The nanobody in this study covers a surface built mostly from loops, edged by short stretches of strand and helix, with aromatic and charged side chains close together. The target is a glucose/sorbosone dehydrogenase domain-containing protein from Pseudomonadota, possibly just one domain of it. All structures and binding changes here are a computer model's predictions, not experimental observations.

Target sequence: MTTATDSKQTISDLNNLIEIDVATGATREFASGLRNPVGLDWEPGTGALWAVVNERDELGSDLVPDYLTSVRRGAFYGWPYSYYGQHVDTRVSRQKPELVARAVSPDFALGAHVAPLGLAFNNSTVAGFAEGAFVGLHGSWNRRPLNGYEVVFVPFTDGRPSGPIRVVLSGFVDAEGNARGRPVGVSLDGRGGLLVADDVGNSVWRVTTAHNLADSVPIMAEEQLNE

Starting nanobody: QVQLQESGGGSVQAGGSLRLSCVASGSIFRIIEMDWYRQAPGKQRELVAGIFGRGNIDYGDFVKGRFTISRDNAKNTVYLQMDSLKPEDTAVYYCAALAMLSINELKDYWGHGTQVTVSS

Residues are numbered sequentially along each chain, not by an antibody scheme. Every mutation is in the binder, and each mutant is compared with the working design, the best one so far.

## Position 54

The first mutation is R to G at position 54, in CDR2. The starting design has no reliable pose, so R54 has no assignable contacts. Is the mutant predicted to bind more or less avidly?

Less avidly. It also lacks a reliable pose, so contacts cannot explain the loss. R54 stays.

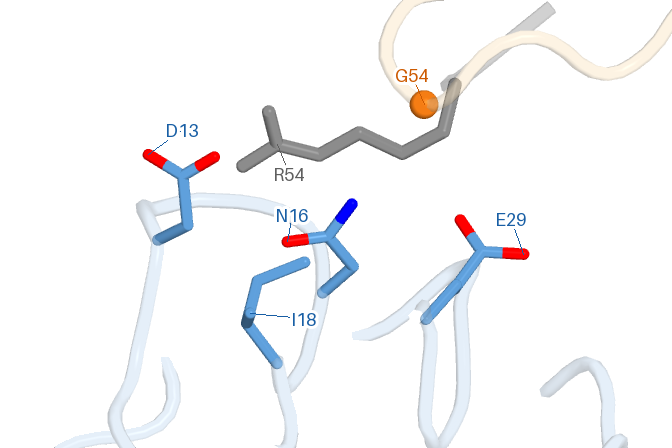
R to G at position 54 near target D13, N16, I18 and E29, with the old side chain gray, the new one orange and target residues blue in all close-ups. The close-ups each come from a single predicted structure, whose polar contacts are dashed; the description keeps to bonds found in a majority of the models.

## Position 30

R to S at position 30 removes a positive charge from CDR1, whose partners are still undefined. Is it true that predicted recognition suffers?

No, it holds about steady, and the mutation is not kept. Neither design docks convincingly, so this says little about the position.

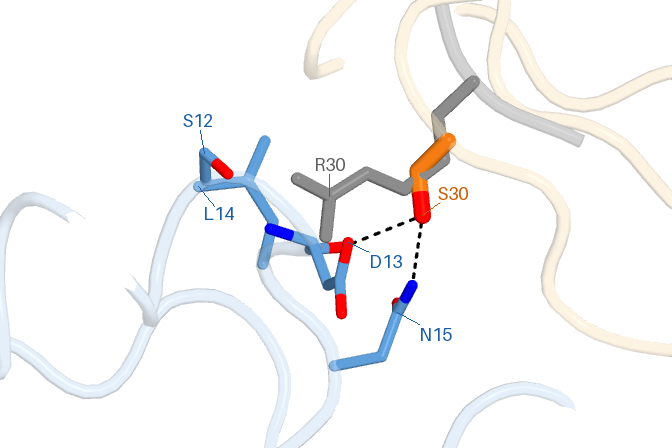
R to S at position 30, with target S12, D13, L14 and N15.

## Positions 106 and 108

L to I at position 106 comes with D to N at position 108, both in CDR3 and without established contacts. Does the pair help, hurt or do neither in the model?

Neither, roughly. These conservative mutations leave the pose unresolved and are set aside.

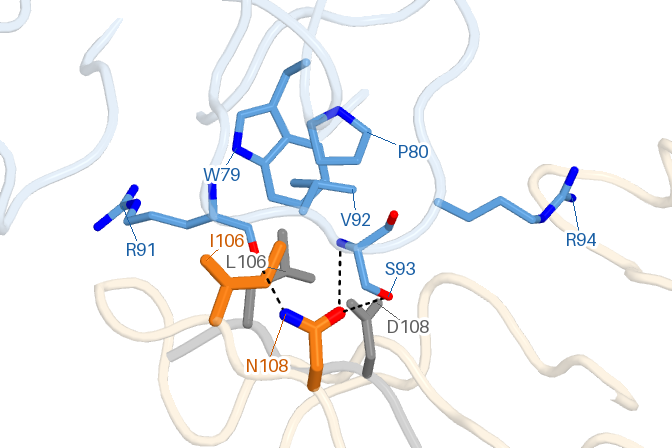
L to I at position 106 and D to N at position 108, with target W79, P80 and R91 to R94.

## Positions 54 and 109

R to S at position 54 joins Y to E at position 109, in CDR3. Neither old residue has a known partner. Is the predicted effect beneficial, detrimental or neutral?

Detrimental, so both are dropped. The pair makes the binder more negative, but there is no dependable pose to interpret, and neither mutation can be singled out.

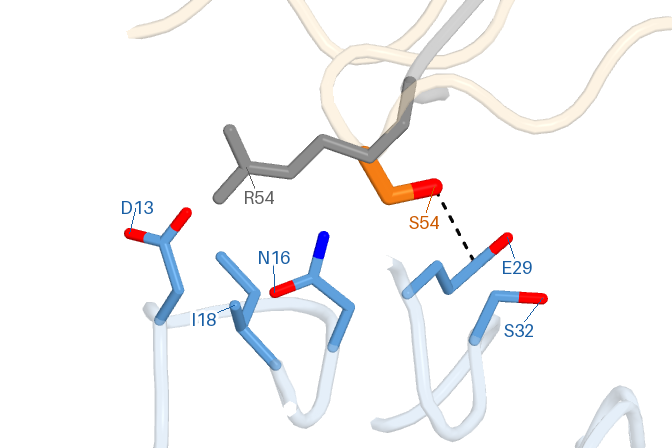
R to S at position 54, with target D13, N16, I18, E29 and S32.

## Position 106

L to F at position 106 puts an aromatic ring in place of a leucine with no defined contacts. Should we expect more or less avid binding?

More avid, and this becomes the working design. A credible pose appears, with F106 resting against target W79, P80 and V92. The broad ring plausibly suits this nonpolar patch.

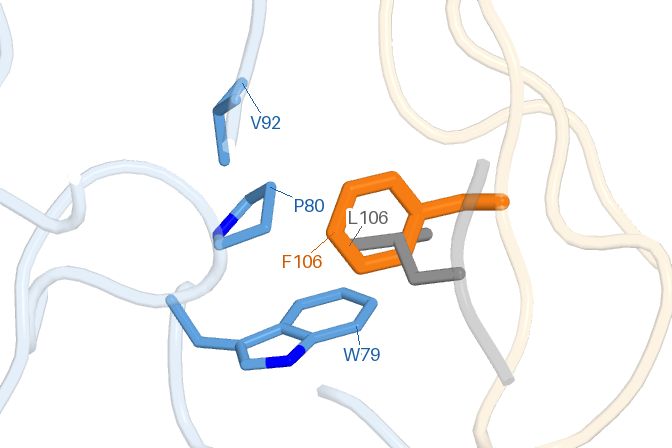
L to F at position 106, with target W79, P80 and V92.

## Position 30

Binder R30 now forms a salt bridge with target D13, hydrogen-bonds to the D13 backbone and to N15, and lies against L14. Would R to Q at position 30 impair predicted recognition?

Yes, severely, and R30 stays. The mutant has no trustworthy pose. Glutamine can donate hydrogen bonds but lacks arginine's charge and reach, which probably matter at D13.

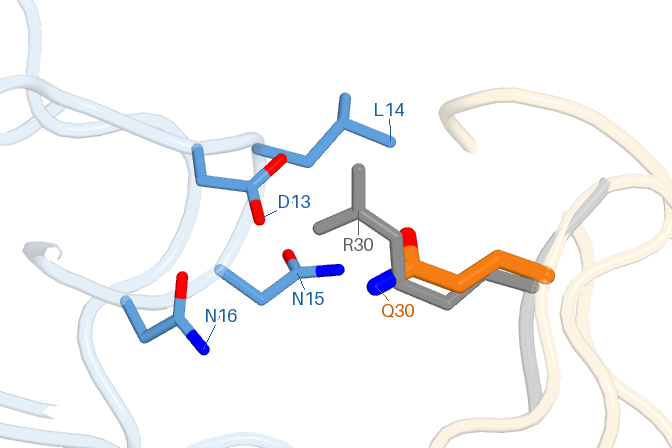
R to Q at position 30, with target D13, L14, N15 and N16.

## Position 52

Binder F52, in CDR2, nestles among target S32, G33, F76, P80, Y81 and L99. How does the model rate V in its place: helpful, harmful or neutral?

F to V at position 52 is very harmful and is rejected. The pose becomes uncertain, likely because valine, though hydrophobic, is too small to fill the space.

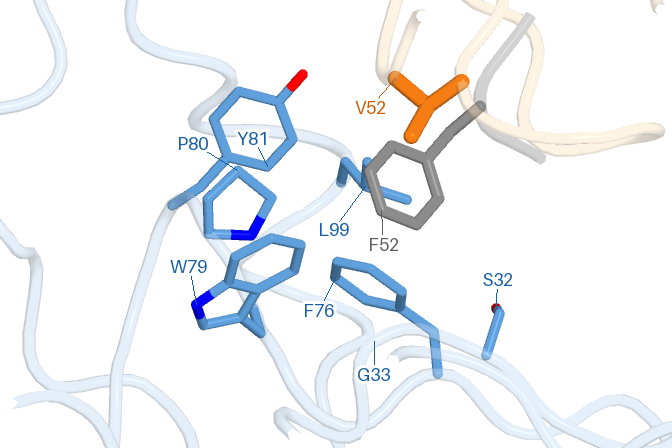
F to V at position 52, with target S32, G33, F76, W79, P80, Y81 and L99.

## Position 33

E to Y at position 33 replaces a CDR1 glutamate that hydrogen-bonds to target Y81 and both packs and pairs with K96. Which label fits the prediction: beneficial, detrimental or neutral?

Strongly detrimental, so E33 remains. No convincing pose survives. Tyrosine cannot balance the lysine's charge, and its bulk may crowd the site.

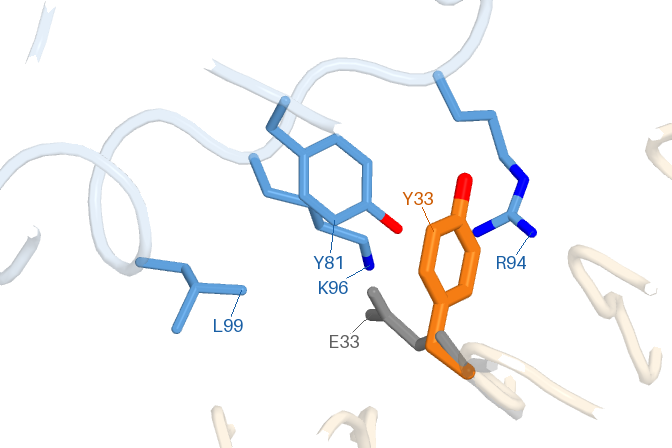
E to Y at position 33, laid onto the earlier design's pose, with target Y81, R94, K96 and L99.

## Position 30

R to S at position 30 returns, this time removing an arginine engaged with target D13, L14 and N15. Is computed binding more or less avid?

Far less avid, and the mutant is discarded. The pose is lost, as with glutamine. The earlier neutral result probably reflects a design with no settled interface to lose.

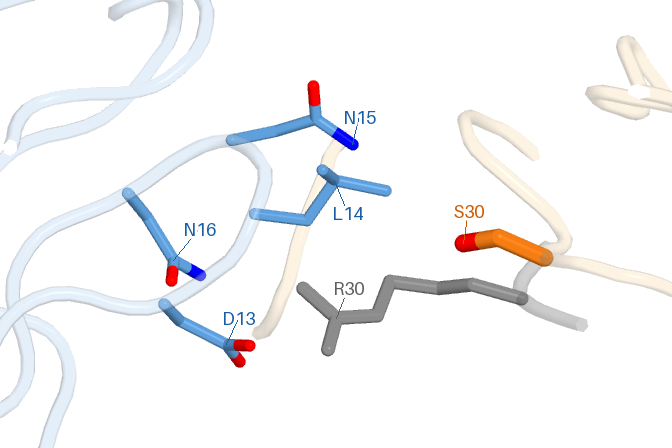
R to S at position 30, with target D13, L14, N15 and N16.

## Position 35

Binder D35, in CDR1, forms salt bridges with target R94 and K96. Is it true that D to E at position 35 impairs modelled recognition?

True, and badly, so D35 stays. The mutant no longer docks reliably despite keeping its charge. The extra methylene presumably pushes the carboxylate out of position.

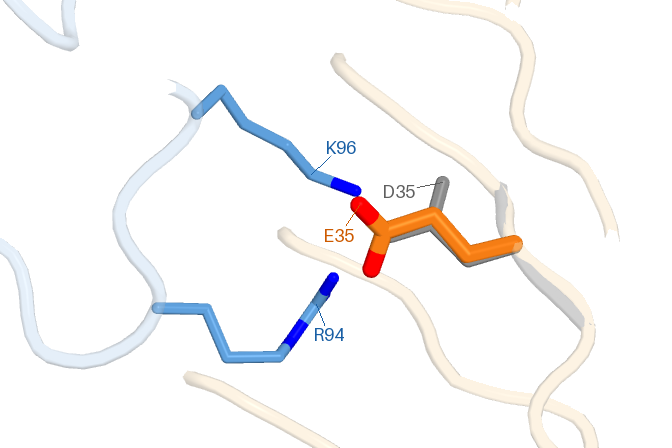
D to E at position 35, laid onto the earlier design's pose, with target R94 and K96.

## Positions 55 and 106

G to S at position 55, in CDR2, accompanies F to L at position 106. G55 only grazes target E29, while F106 covers W79, P80 and V92. Does the pair help or hurt predicted binding?

It helps, and both carry forward. S55 hydrogen-bonds to target E29, while L106 keeps W79 and P80 but loses V92. Binder E33 gains a salt bridge to target R94, and binder M100 leaves target W79.

With leucine restored, this design differs from the start only by S55. Serine is therefore enough to settle the pose, perhaps through its new hydrogen bond, and a ring at 106 is not essential.

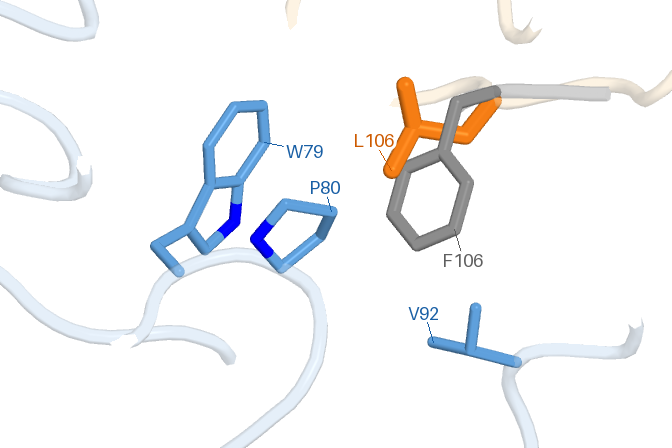
F to L at position 106, with target W79, P80 and V92.

## Positions 53 and 96

G to A at position 53, in CDR2, comes with A to V at position 96, in CDR3. The old residues lightly brush target E29 and R94, respectively. Is the computed effect beneficial, detrimental or neutral?

Detrimental, and neither is kept. A53 skims target N16, E29 and S32, and V96 still only brushes R94. Binder I32 and D58 gain contacts, but R30 loses its hydrogen bonds and E33 its packing on target K96. Added bulk at either site may shift the binder away from better interactions.

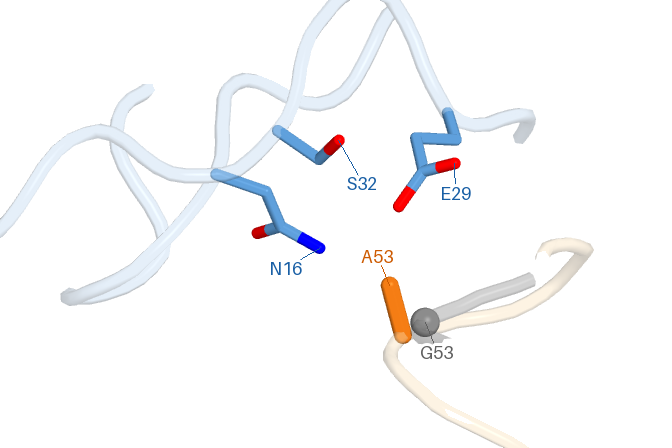
G to A at position 53, with target N16, E29 and S32.

## Position 54

R to G at position 54 is tried again. Binder R54 now hydrogen-bonds to target T27, lies against E29 and bonds to E29 through its backbone. Is the mutant expected to bind more or less avidly?

More avidly, making it the working design. G54 keeps only the backbone bond, and binder E33 loses its hydrogen bond to target Y81, so contacts do not explain the gain. The same mutation hurt when position 55 was glycine. Perhaps the loop benefits from one flexible glycine here, but not from an adjacent pair.

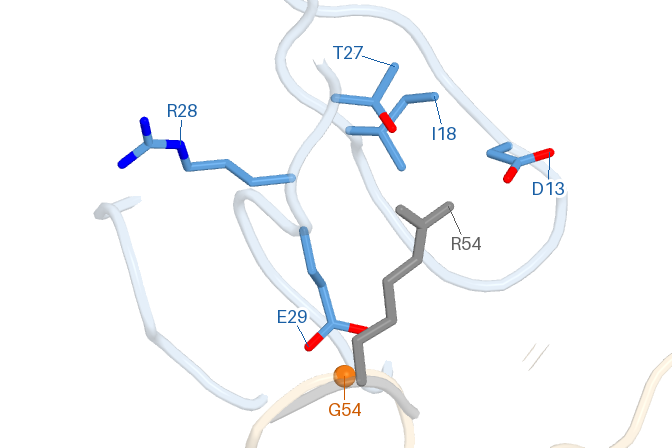
R to G at position 54, with target D13, I18, T27, R28 and E29.

## Positions 103 and 105

I to L at position 103 joins E to K at position 105, both in CDR3. I103 touches target L14, while E105 has no lasting contact. Would predicted recognition be impaired?

No, it improves, and both are kept. L103 reaches target R35 and N36 as well as L14, and K105 still has no lasting partner. Leucine's shape may fit better, though the charge reversal could also contribute.

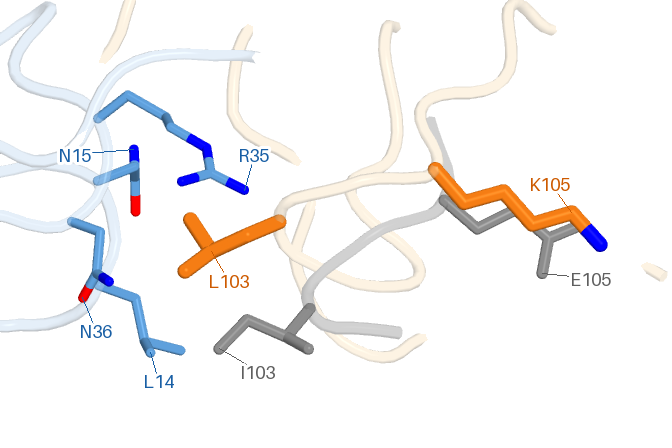
I to L at position 103 and E to K at position 105, with target L14, N15, R35 and N36.

## Positions 30 and 100

R to S at position 30 is combined with M to L at position 100, in CDR3. R30 holds target D13 and N15, and M100 lies against L14 and N15. Do they help or hurt in the model?

They hurt greatly and are rejected. S30 keeps a hydrogen bond to N15 but loses D13, while L100 trades N15 for W79. Contacts also shift elsewhere, with binder D58 switching from target R102 to K96. Losing arginine is the likely cause, given the earlier mutants, but L100 is never tested alone.

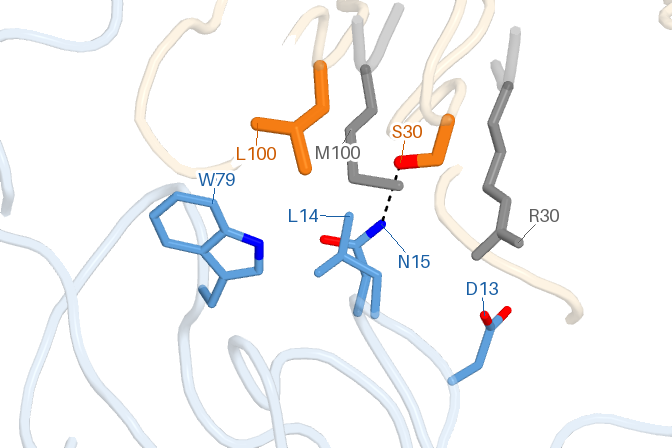
R to S at position 30 and M to L at position 100, with target D13, L14, N15 and W79.

## What this target wants

The best design carries R to G at position 54, G to S at position 55, I to L at position 103 and E to K at position 105. It has a confident pose and is predicted to bind far better than the start.

Final nanobody: QVQLQESGGGSVQAGGSLRLSCVASGSIFRIIEMDWYRQAPGKQRELVAGIFGGSNIDYGDFVKGRFTISRDNAKNTVYLQMDSLKPEDTAVYYCAALAMLSLNKLKDYWGHGTQVTVSS

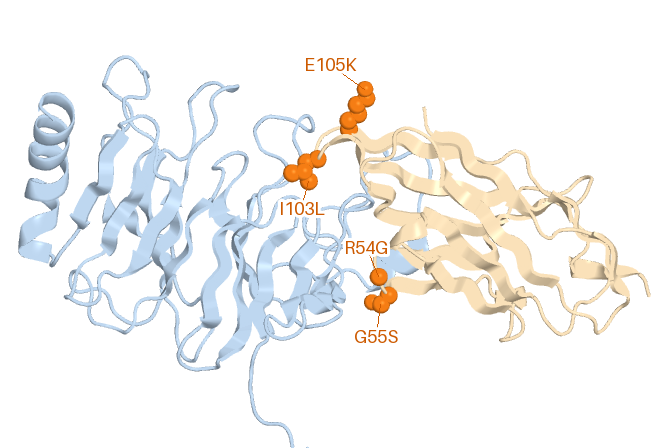
The whole final complex, with the target pale blue, the binder pale orange and side chains that differ from the start as orange spheres.

The predictions favor matched charges: arginine at binder position 30 for target D13, and glutamate at 33 and the shorter aspartate at 35 for target R94 and K96. That target arginine also meets binder Y37, A96, A97, D108 and W110, while binder D58 pairs with target R102.

They also favor a large aromatic side chain at binder position 52, against target F76, P80, Y81 and L99. Nonpolar binder residues cover the nearby surface, with I32 and L106 on target W79 and P80, and F29, M100 and L103 on target L14. In CDR2, glycine at 54 is favored alongside serine at 55, although the serine's hydrogen bond is not among the final contacts.

The modelled results argue against removing the charge at binder position 30 or 33, lengthening 35, shrinking 52, or enlarging 53 and 96 together.